Edits to a nanobody against a Lysinibacillus head decoration protein

Target, the head decoration protein from Lysinibacillus: MKLNEQVGSYEPNNLVYDTAFPIQAGSAKLKGGQGLLLQGTIIGKNSEGEYLVASSTATTPIIADVILADDVDTGSEPGKSVFAETYISGSFNSDALLTDGTDKVSVHYDVLRTKGIYLKASI

Starting binder, a nanobody (VHH): EVQLVESGGGLVQPGRSLTLSCAASGSISSLYLNGWYRQAPGKQRELVAAIQGGIRRYADSVKGRFTISRDNAKNSIYLQMNSLRPEDTALYYCARIEFGENVQYYWGQGTQVTVSS

This is the structural model for those sequences.
């Protein structure tokens, strides 16, 4: 999806909250074997530099870093990593973000804010 | 530890509808990725539909015919299957994915759907 094509739409149920802060894209090497990861998933690096779904409750916590920009099928094999586009900064609708299934999105708010990623709730 | 139990499968004629249910024994959160997968004889298991939060995704072959939904109060995930075709014949599995350094898949035992005259 091209970010600039959303000019003139401010529906609060979309991933991007608004364009008050510039959205910047990056790339991340996703660890294989995570299955389908959806657009809006909060992800972070493991100790080997591969990206996993962020998790504060995992045995080795995965600290939130960036937002997954597209749906990505990482397959079932851990050794087959996949590169994916990410958002490294911007303003995002917290209701459209996704976690490891256990964390609330709010757990990641402060860390993401230090990276220029701002989470806002719909009014 | 979650256990997933599917129900609602059966033999139906083409063009008819079925609703599959997946009951979870543990708590089900809107934040977990839940999905329906299917496996026809001699084929690989394939994704049919996924739901996480308010976001739904569908395989191209079922878009417009199948609808996934979740009822958190009943700890259940559903698949409404309309306009069934013979190629929808498969064993249907409910799944939940728990993320972490090692991803854990939880699968049900499956419920058979057979579409034939």
């Amino acid at each position: 999806m091209k970010l600039n094509e959303q000019v003139g739409s401010y529906e609060p149920n979309n991933l991007v909250y608004d364009t008050a802060f510039p959205i910047q894209a990056g790339s991340a090497k996703l660890k294989g074997g995570q299955g389908l990861l959806l657009q809006g998933t909060i992800i972070g690096k493991n100790s080997e530099g591969e990206y996993l779904v962020a998790s504060s409750t995992a045995t080795t916590p995965i600290i939130a870093d960036v937002i997954l920009a597209d749906d990505v099928d990482t397959g079932s094999e851990p050794g087959k990593s996949v590169f994916a586009e990410t958002y490294i900064s911007g303003s995002f609708n917290s209701d459209a973000l996704l976690t490891d299934g256990t964390d609330k999105v709010s757990v990641h708010y402060d860390v993401l804010r230090t990276k220029g990623i701002y989470l806002k709730a719909s009014i | 530890e979650v256990q997933l139990v599917e129900s609602g499968g059966g033999l139906v004629q083409p063009g008819r509808s079925l609703t599959l249910s997946c009951a979870a024994s543990g708590s089900i959160s809107s934040l977990y990725l839940n999905g329906w997968y299917r496996q026809a004889p001699g084929k690989q298991r394939e994704l049919v539909a996924a739901i996480q939060g308010g976001i739904r995704r569908y395989a191209d072959s079922v878009k417009g015919r199948f609808t996934i939904s979740r009822d958190n109060a009943k700890n259940s995930i559903y698949l409404q299957m309309n306009s069934l075709r013979p190629e929808d014949t498969a064993l249907y599995y409910c799944a939940r994915i728990e993320f972490g350094e090692n991803v854990q898949y939880y699968w049900g035992q499956g419920t058979q759907v057979t579409v034939s005259s």

The site consisted mostly of target loops, including Gly33 to Gln39, Leu98 to Thr102 and the region around Asp71, with Val53 contributed by a strand. It offered hydrophobic side chains, exposed backbone around several glycines, and some negative charge. All structures and binding effects described here were computed, and none was measured. Residues are numbered sequentially along each chain, without an antibody numbering scheme.

In the starting binder, Leu31 and Tyr32 of CDR1 lay against target Gly101, and Leu33 against target Leu38. In CDR2, Gln52 and Ile55 met target Leu98, Gln52 also hydrogen-bonded to the backbone of target Thr99, and Arg57 formed a salt bridge with target Asp71. In CDR3, Phe99 sat among target Leu37, Val53 and Asp100, Val103 touched target Gln34, and Tyr105 hydrogen-bonded to the backbone of target Gly35. Every edit was in the binder, and each variant was built on and compared with the incumbent, the best design up to that point.

1. Tyr32→Ser + Val103→Leu. In the model, this pair appeared to leave the binder worse at binding the target. Tyr32 in CDR1 had rested on target Gly101, and Val103 in CDR3 on target Gln34. The variant could not be placed reliably on the target, so there were no new contacts to read. One edit traded an aromatic ring for a small polar group and the other lengthened a hydrophobic side chain, but their effects could not be separated. The starting design remained the incumbent.

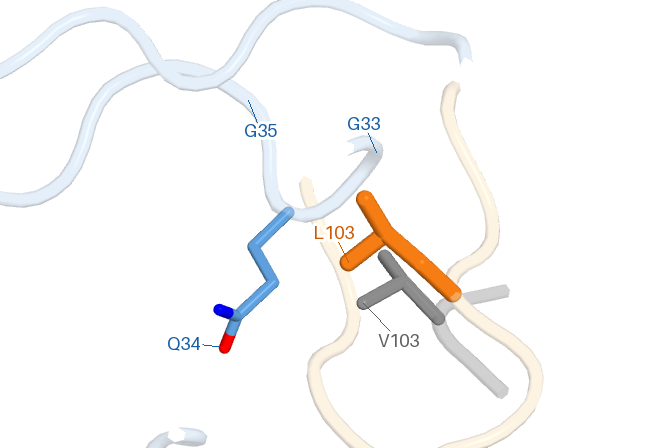
Binder edit Val103→Leu, with the old side chain in gray, the new one in orange, and target Gly33, Gln34 and Gly35 in blue. Here and below, any dashes link polar atoms that lie close in one sampled model; only those that persist from model to model count as bonds in the text.

2. Leu31→Gly + Val103→Thr. With these edits introduced, the predicted verdict for binding was improvement. Leu31 in CDR1 had leaned on target Gly101, whereas the glycine only grazed target Thr99 and Gly101. Thr103 kept the valine's contact with target Gln34. Threonine has nearly the shape of valine but carries a hydroxyl, which may have suited that polar neighbour, and glycine may have freed the CDR1 backbone. Neither edit could be credited alone. Both were carried forward in the new incumbent.

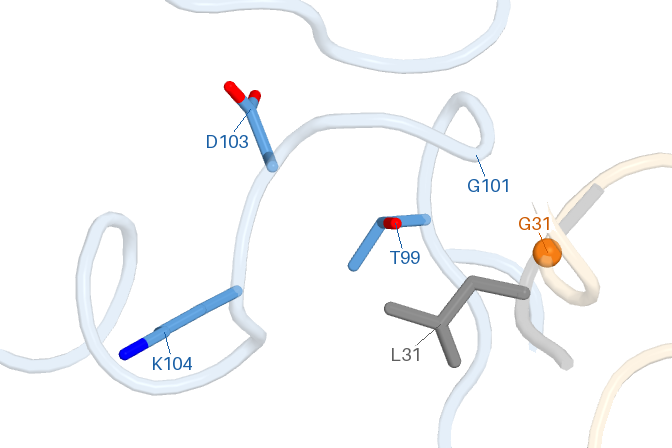
Binder edit Leu31→Gly, shown with target Thr99, Gly101, Asp103 and Lys104.

3. Tyr32→Arg. Computed affinity for the target after this edit was reduced. The arginine lay against target Gly101 just as the tyrosine had, so the contacts did not explain the loss. Possibly a long, positively charged side chain was costly to hold at a spot where it formed no salt bridge. The incumbent kept Tyr32.

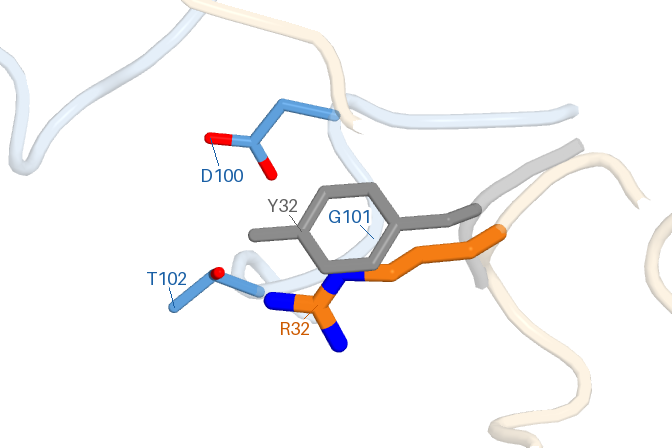
Binder edit Tyr32→Arg, shown with target Asp100, Gly101 and Thr102.

4. Arg57→Glu + Ala59→Asn. With these CDR2 edits, the binder was predicted to grip the target far worse. In the incumbent, Arg57 lay along target Leu38 and paired with target Asp71, while Ala59 had no lasting contact. The variant gave no dependable binding geometry. Turning a salt bridge into a meeting of negative charges was the likelier cause, although a contribution from Asn59 could not be excluded. Neither edit was kept.

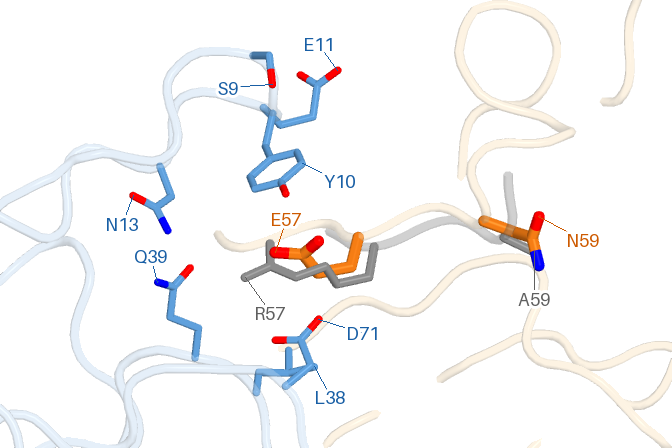
Binder edits Arg57→Glu + Ala59→Asn, shown with target residues including Glu11, Leu38, Gln39 and Asp71.

5. Tyr32→Arg + Glu101→Arg. As modelled, the pair appeared to leave the binder far worse at binding the target. Binder Tyr32 had contacted target Gly101, and binder Glu101 in CDR3 had brushed target Lys31 and Thr60. No trustworthy arrangement of the complex emerged afterwards. Tyr32→Arg alone had cost less in variant 3, so the charge reversal at binder position 101 seemed to add harm, perhaps through repulsion from target Lys31. The incumbent stood.

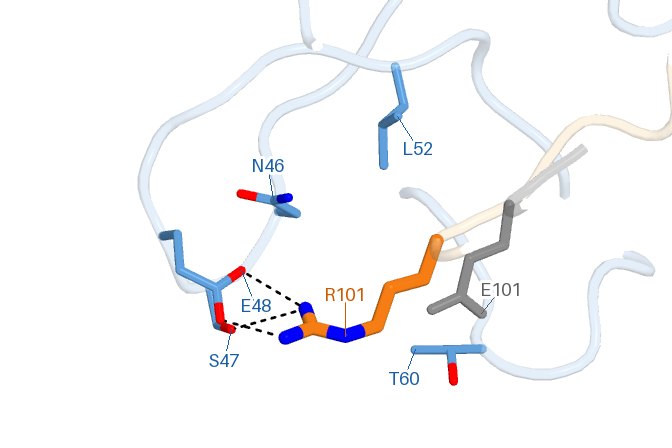
Binder edit Glu101→Arg, shown with target Asn46, Ser47, Glu48, Leu52 and Thr60.

6. Arg56→Ala. Once this edit was introduced, the computed verdict for binding was essentially no change. Neither side chain at this CDR2 position made a persistent contact with the target, although the binder settled somewhat differently after the edit. Unlike its neighbour Arg57, this arginine had no charged partner on the target, which probably made it dispensable. The edit was not carried forward.

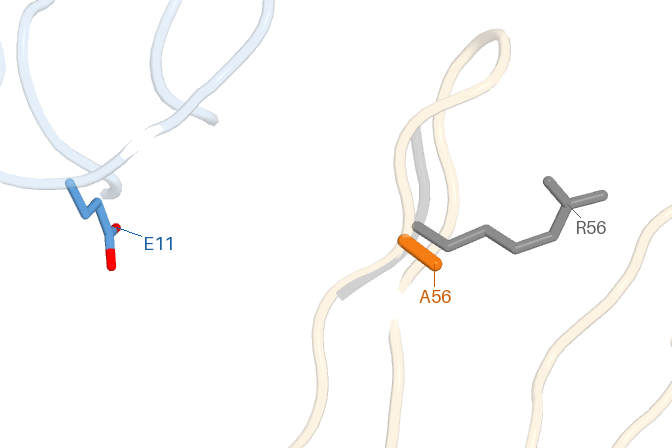
Binder edit Arg56→Ala, shown with target Glu11.

7. Tyr58→His. Predicted affinity after this edit was about the same. The tyrosine, on the other side of Arg57 in CDR2, had not engaged the target consistently, and the smaller, more polar histidine did not either. Being next in sequence to a contact residue was evidently not enough to make this swap matter. The incumbent kept Tyr58.

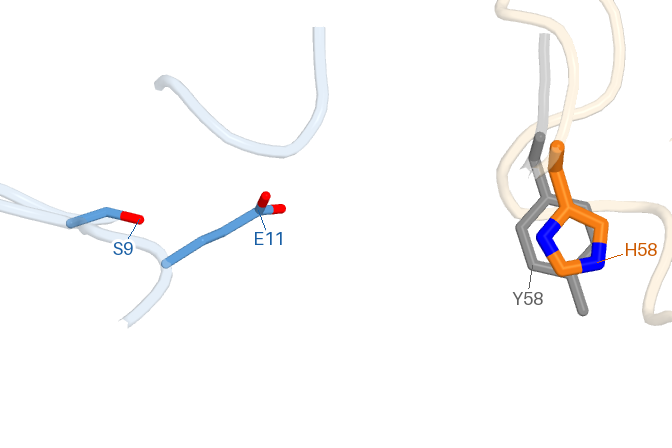
Binder edit Tyr58→His, shown with target Ser9 and Glu11.

8. Phe99→Trp. With this CDR3 edit, the modelled binder gripped the target better. Tryptophan retained the phenylalanine's contacts with target Leu37, Val53 and Asp100 and added a hydrogen bond to the backbone of target Gln34. Nearby, binder Glu101 gained hydrogen bonds to the backbone and side chain of target Thr59. The indole probably suited this spot because it offers both a broad face for hydrophobic side chains and an NH for a backbone carbonyl. This variant became the incumbent.

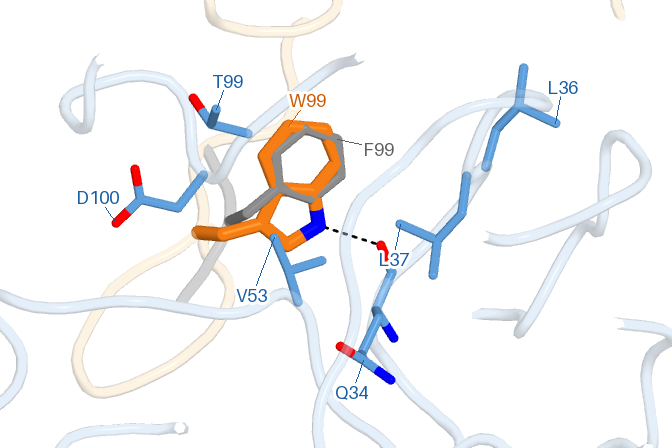
Binder edit Phe99→Trp, shown with target residues including Gln34, Leu37, Val53 and Asp100.

9. Ile97→Val. In the model, this edit appeared to leave the binder no better or worse at binding the target. Ile97 in CDR3 had nestled against target Gly35 and Leu36, while the shorter valine only skimmed target Gln34. Binder Glu101 also lost its hydrogen bond to the side chain of target Thr59. These interactions apparently contributed little, or their loss was offset in a way the contacts did not reveal. Ile97 stayed in the incumbent.

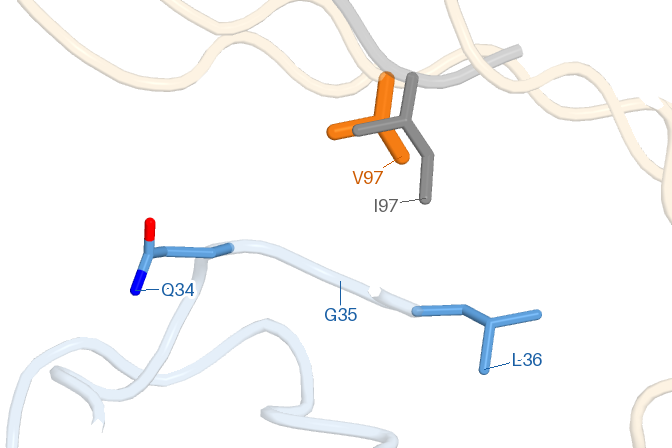
Binder edit Ile97→Val, shown with target Gln34, Gly35 and Leu36.

10. Gly31→Pro + Ile55→Val. With both introduced, the predicted verdict for binding was impairment. In CDR1, proline gave up the glycine's faint contacts with target Thr99 and Gly101. In CDR2, Ile55 had been resting on target Leu38 in the incumbent, and the valine met target Leu98 instead. The binder moved on the site: Gln52 gained a hydrogen bond to the backbone of target Thr99, and Glu101 touched and hydrogen-bonded to target Asn46. However, binder Ser29 lost its hydrogen bond to the backbone of target Gly101, and binder Leu33 came away from target Leu36 and Leu38. The CDR1 losses may have outweighed the gains, but either edit could have caused the movement. Both were dropped.

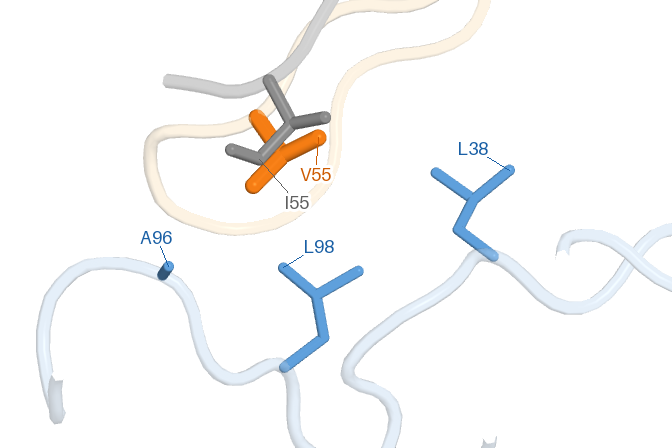
Binder edit Ile55→Val, shown with target Leu38, Ala96 and Leu98.

11. Trp99→Arg. Expected affinity for the target after this edit was reduced. Arginine still hydrogen-bonded to the backbone of target Gln34, added a bond to the backbone of target Leu36, and stayed against target Leu37. It lost the tryptophan's contacts with target Val53 and Asp100. This suggested that extra hydrogen bonding from a flexible, charged chain could not replace the surface covered by a rigid ring. The incumbent kept Trp99.

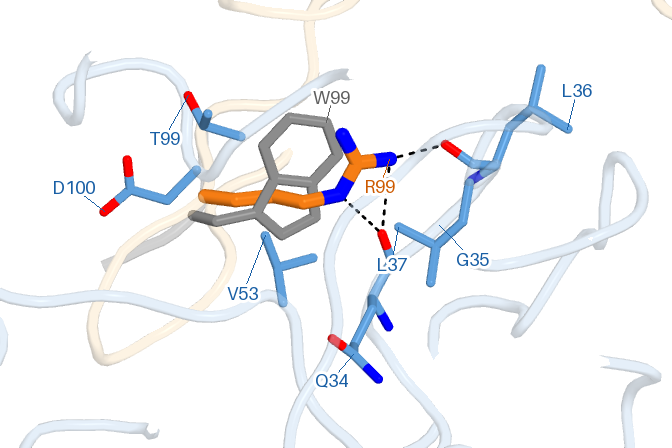
Binder edit Trp99→Arg, shown with target residues including Gln34, Leu36, Leu37, Val53 and Asp100.

12. Trp99→Leu. With this edit, the binder was predicted to grip the target less well. Leucine preserved the hydrophobic contacts with target Leu37 and Val53, but lost target Asp100 and the bond to the target Gln34 backbone. Binder Glu101 lost its hydrogen bonds to target Thr59 and binder Ile97 left target Gly35, although binder Gln52 gained a bond to the target Thr99 backbone. Taken with phenylalanine and arginine, the result implied that position 99 did best with a large ring and a hydrogen-bond donor in the same side chain. The incumbent was unchanged.

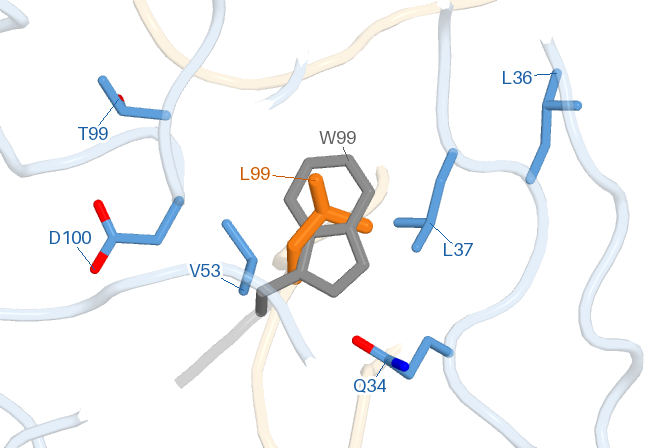
Binder edit Trp99→Leu, shown with target residues including Gln34, Leu37, Val53 and Asp100.

13. Arg57→Gly. In the model, this edit appeared to leave the binder far worse at binding the target. The salt bridge with target Asp71 disappeared, and glycine made only glancing contact with target Leu36, Leu38 and Asp71. The binder repositioned, bringing its Ala50 against target Leu36. Meanwhile its Ser29 lost the bond to target Gly101, its Leu33 left target Leu36, and its Ile97 left target Gly35. Removing the arginine was thus very costly even without the opposing charge of variant 4, which suggested that it anchored the binder's orientation. The incumbent kept Arg57.

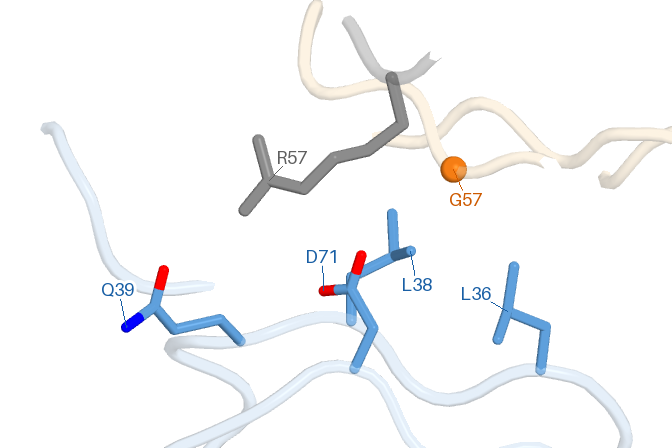
Binder edit Arg57→Gly, shown with target Leu36, Leu38, Gln39 and Asp71.

14. Tyr32→Ala. When this edit was introduced, the computed verdict for binding was no appreciable change. In the incumbent the tyrosine covered target Gly101 and Thr102, while alanine scarcely reached Gly101. The ring therefore seemed dispensable. The loss in variant 3 more likely reflected the arrival of arginine than the removal of tyrosine, and the missing ring alone was unlikely to explain variant 1. The edit was not adopted.

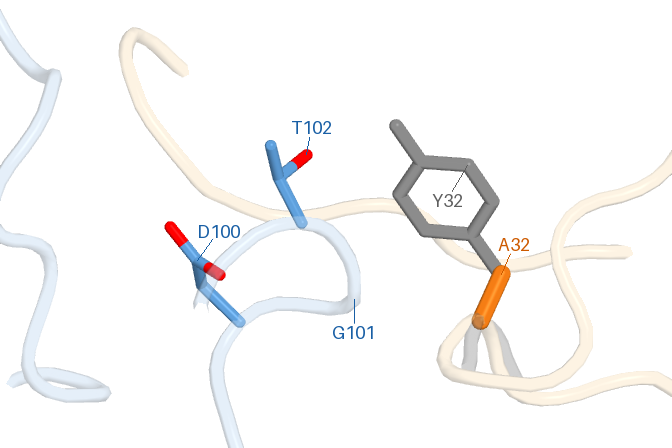
Binder edit Tyr32→Ala, shown with target Asp100, Gly101 and Thr102.

15. Leu33→Val. With this CDR1 edit, the modelled binder gripped the target far worse. Leucine had fitted against target Leu36 and Leu38, whereas valine held no stable contact. The binder changed position, losing the hydrogen bonds from its Ser29 to the target Gly101 backbone and from its Glu101 to the target Thr59 backbone, along with the contact of its Ile97 with target Gly35. Valine is also hydrophobic, but it is shorter and branches nearer the backbone, so it probably could not reach the target leucines. Leu33 was retained.

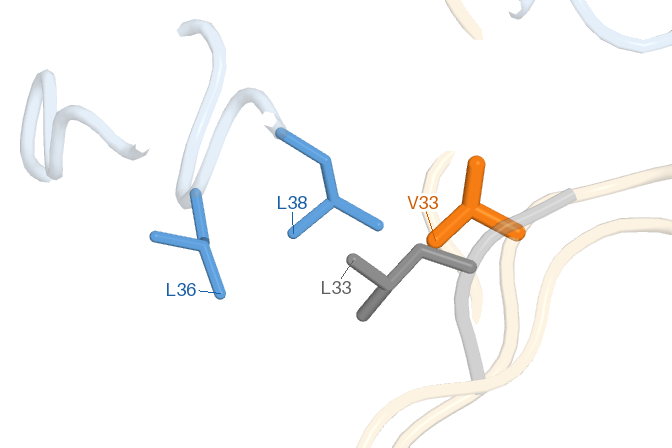
Binder edit Leu33→Val, shown with target Leu36 and Leu38.

16. Tyr105→Gln. Predicted affinity for the target after this CDR3 edit was improved. In the incumbent, tyrosine hydrogen-bonded to the backbone of target Gly33, Gly35 and Gly75 and pressed against target Gly35 and Ser76. Glutamine kept only the bonds to Gly33 and Gly75, so the contacts alone did not account for the gain. A slim, flexible amide may have met these glycine-rich loops with less strain than a bulky ring. The edit was carried forward.

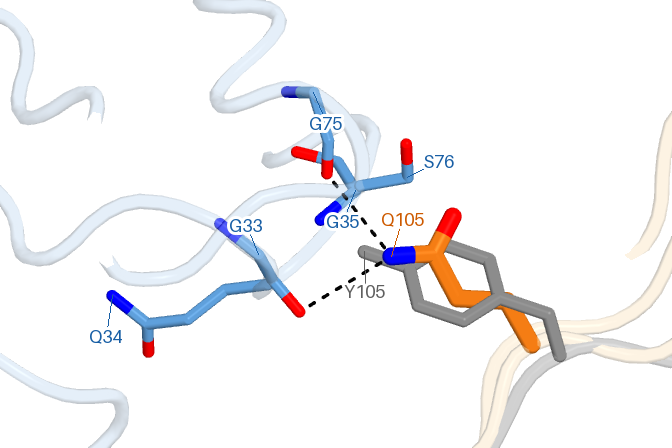
Binder edit Tyr105→Gln, shown with target Gly33, Gln34, Gly35, Gly75 and Ser76.

The best design overall was variant 16, which carried Leu31→Gly + Phe99→Trp + Val103→Thr + Tyr105→Gln. It was predicted to bind far better than the starting design, and its interface was modelled with confidence.

Final binder: EVQLVESGGGLVQPGRSLTLSCAASGSISSGYLNGWYRQAPGKQRELVAAIQGGIRRYADSVKGRFTISRDNAKNSIYLQMNSLRPEDTALYYCARIEWGENTQQYWGQGTQVTVSS

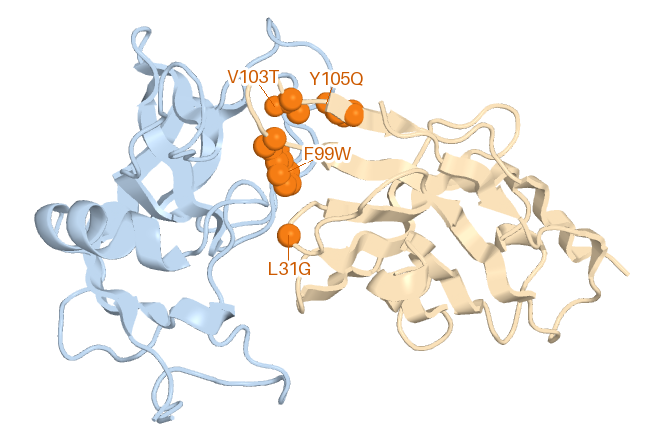
The whole final complex, with the target in pale blue, the binder in pale orange, and the side chains that differ from the start as orange spheres.

Against this target, the predictions favored an interface carried by binder positions 33, 57 and 99. Position 33 called for a hydrophobic side chain with the reach of leucine, to meet target Leu36 and Leu38. Position 57 called for arginine, lying along target Leu38 and pairing with target Asp71. Position 99 did best with tryptophan, which covered target Leu37, Val53 and Asp100 while hydrogen-bonding to the target Gln34 backbone.

Around that core, the predictions favored glutamine over tyrosine at binder position 105, facing the backbone of target Gly33 and Gly75, and favored binder Gly31 and Thr103 as a pair. Binder Ser29 and Glu101 supplied further hydrogen bonds, to target Gly101 and Thr59 respectively, though neither was edited alone. Tyr32→Ala, Arg56→Ala, Tyr58→His and Ile97→Val were each tolerated without predicted benefit. The binder changes to avoid, by these predictions, were shortening Leu33, removing Arg57, and replacing Trp99 with a side chain that offered only hydrophobic contact or mainly hydrogen bonds. Arginine was also disfavored at position 32 and probably at position 101, as were the pairs Ser32 with Leu103 and Pro31 with Val55.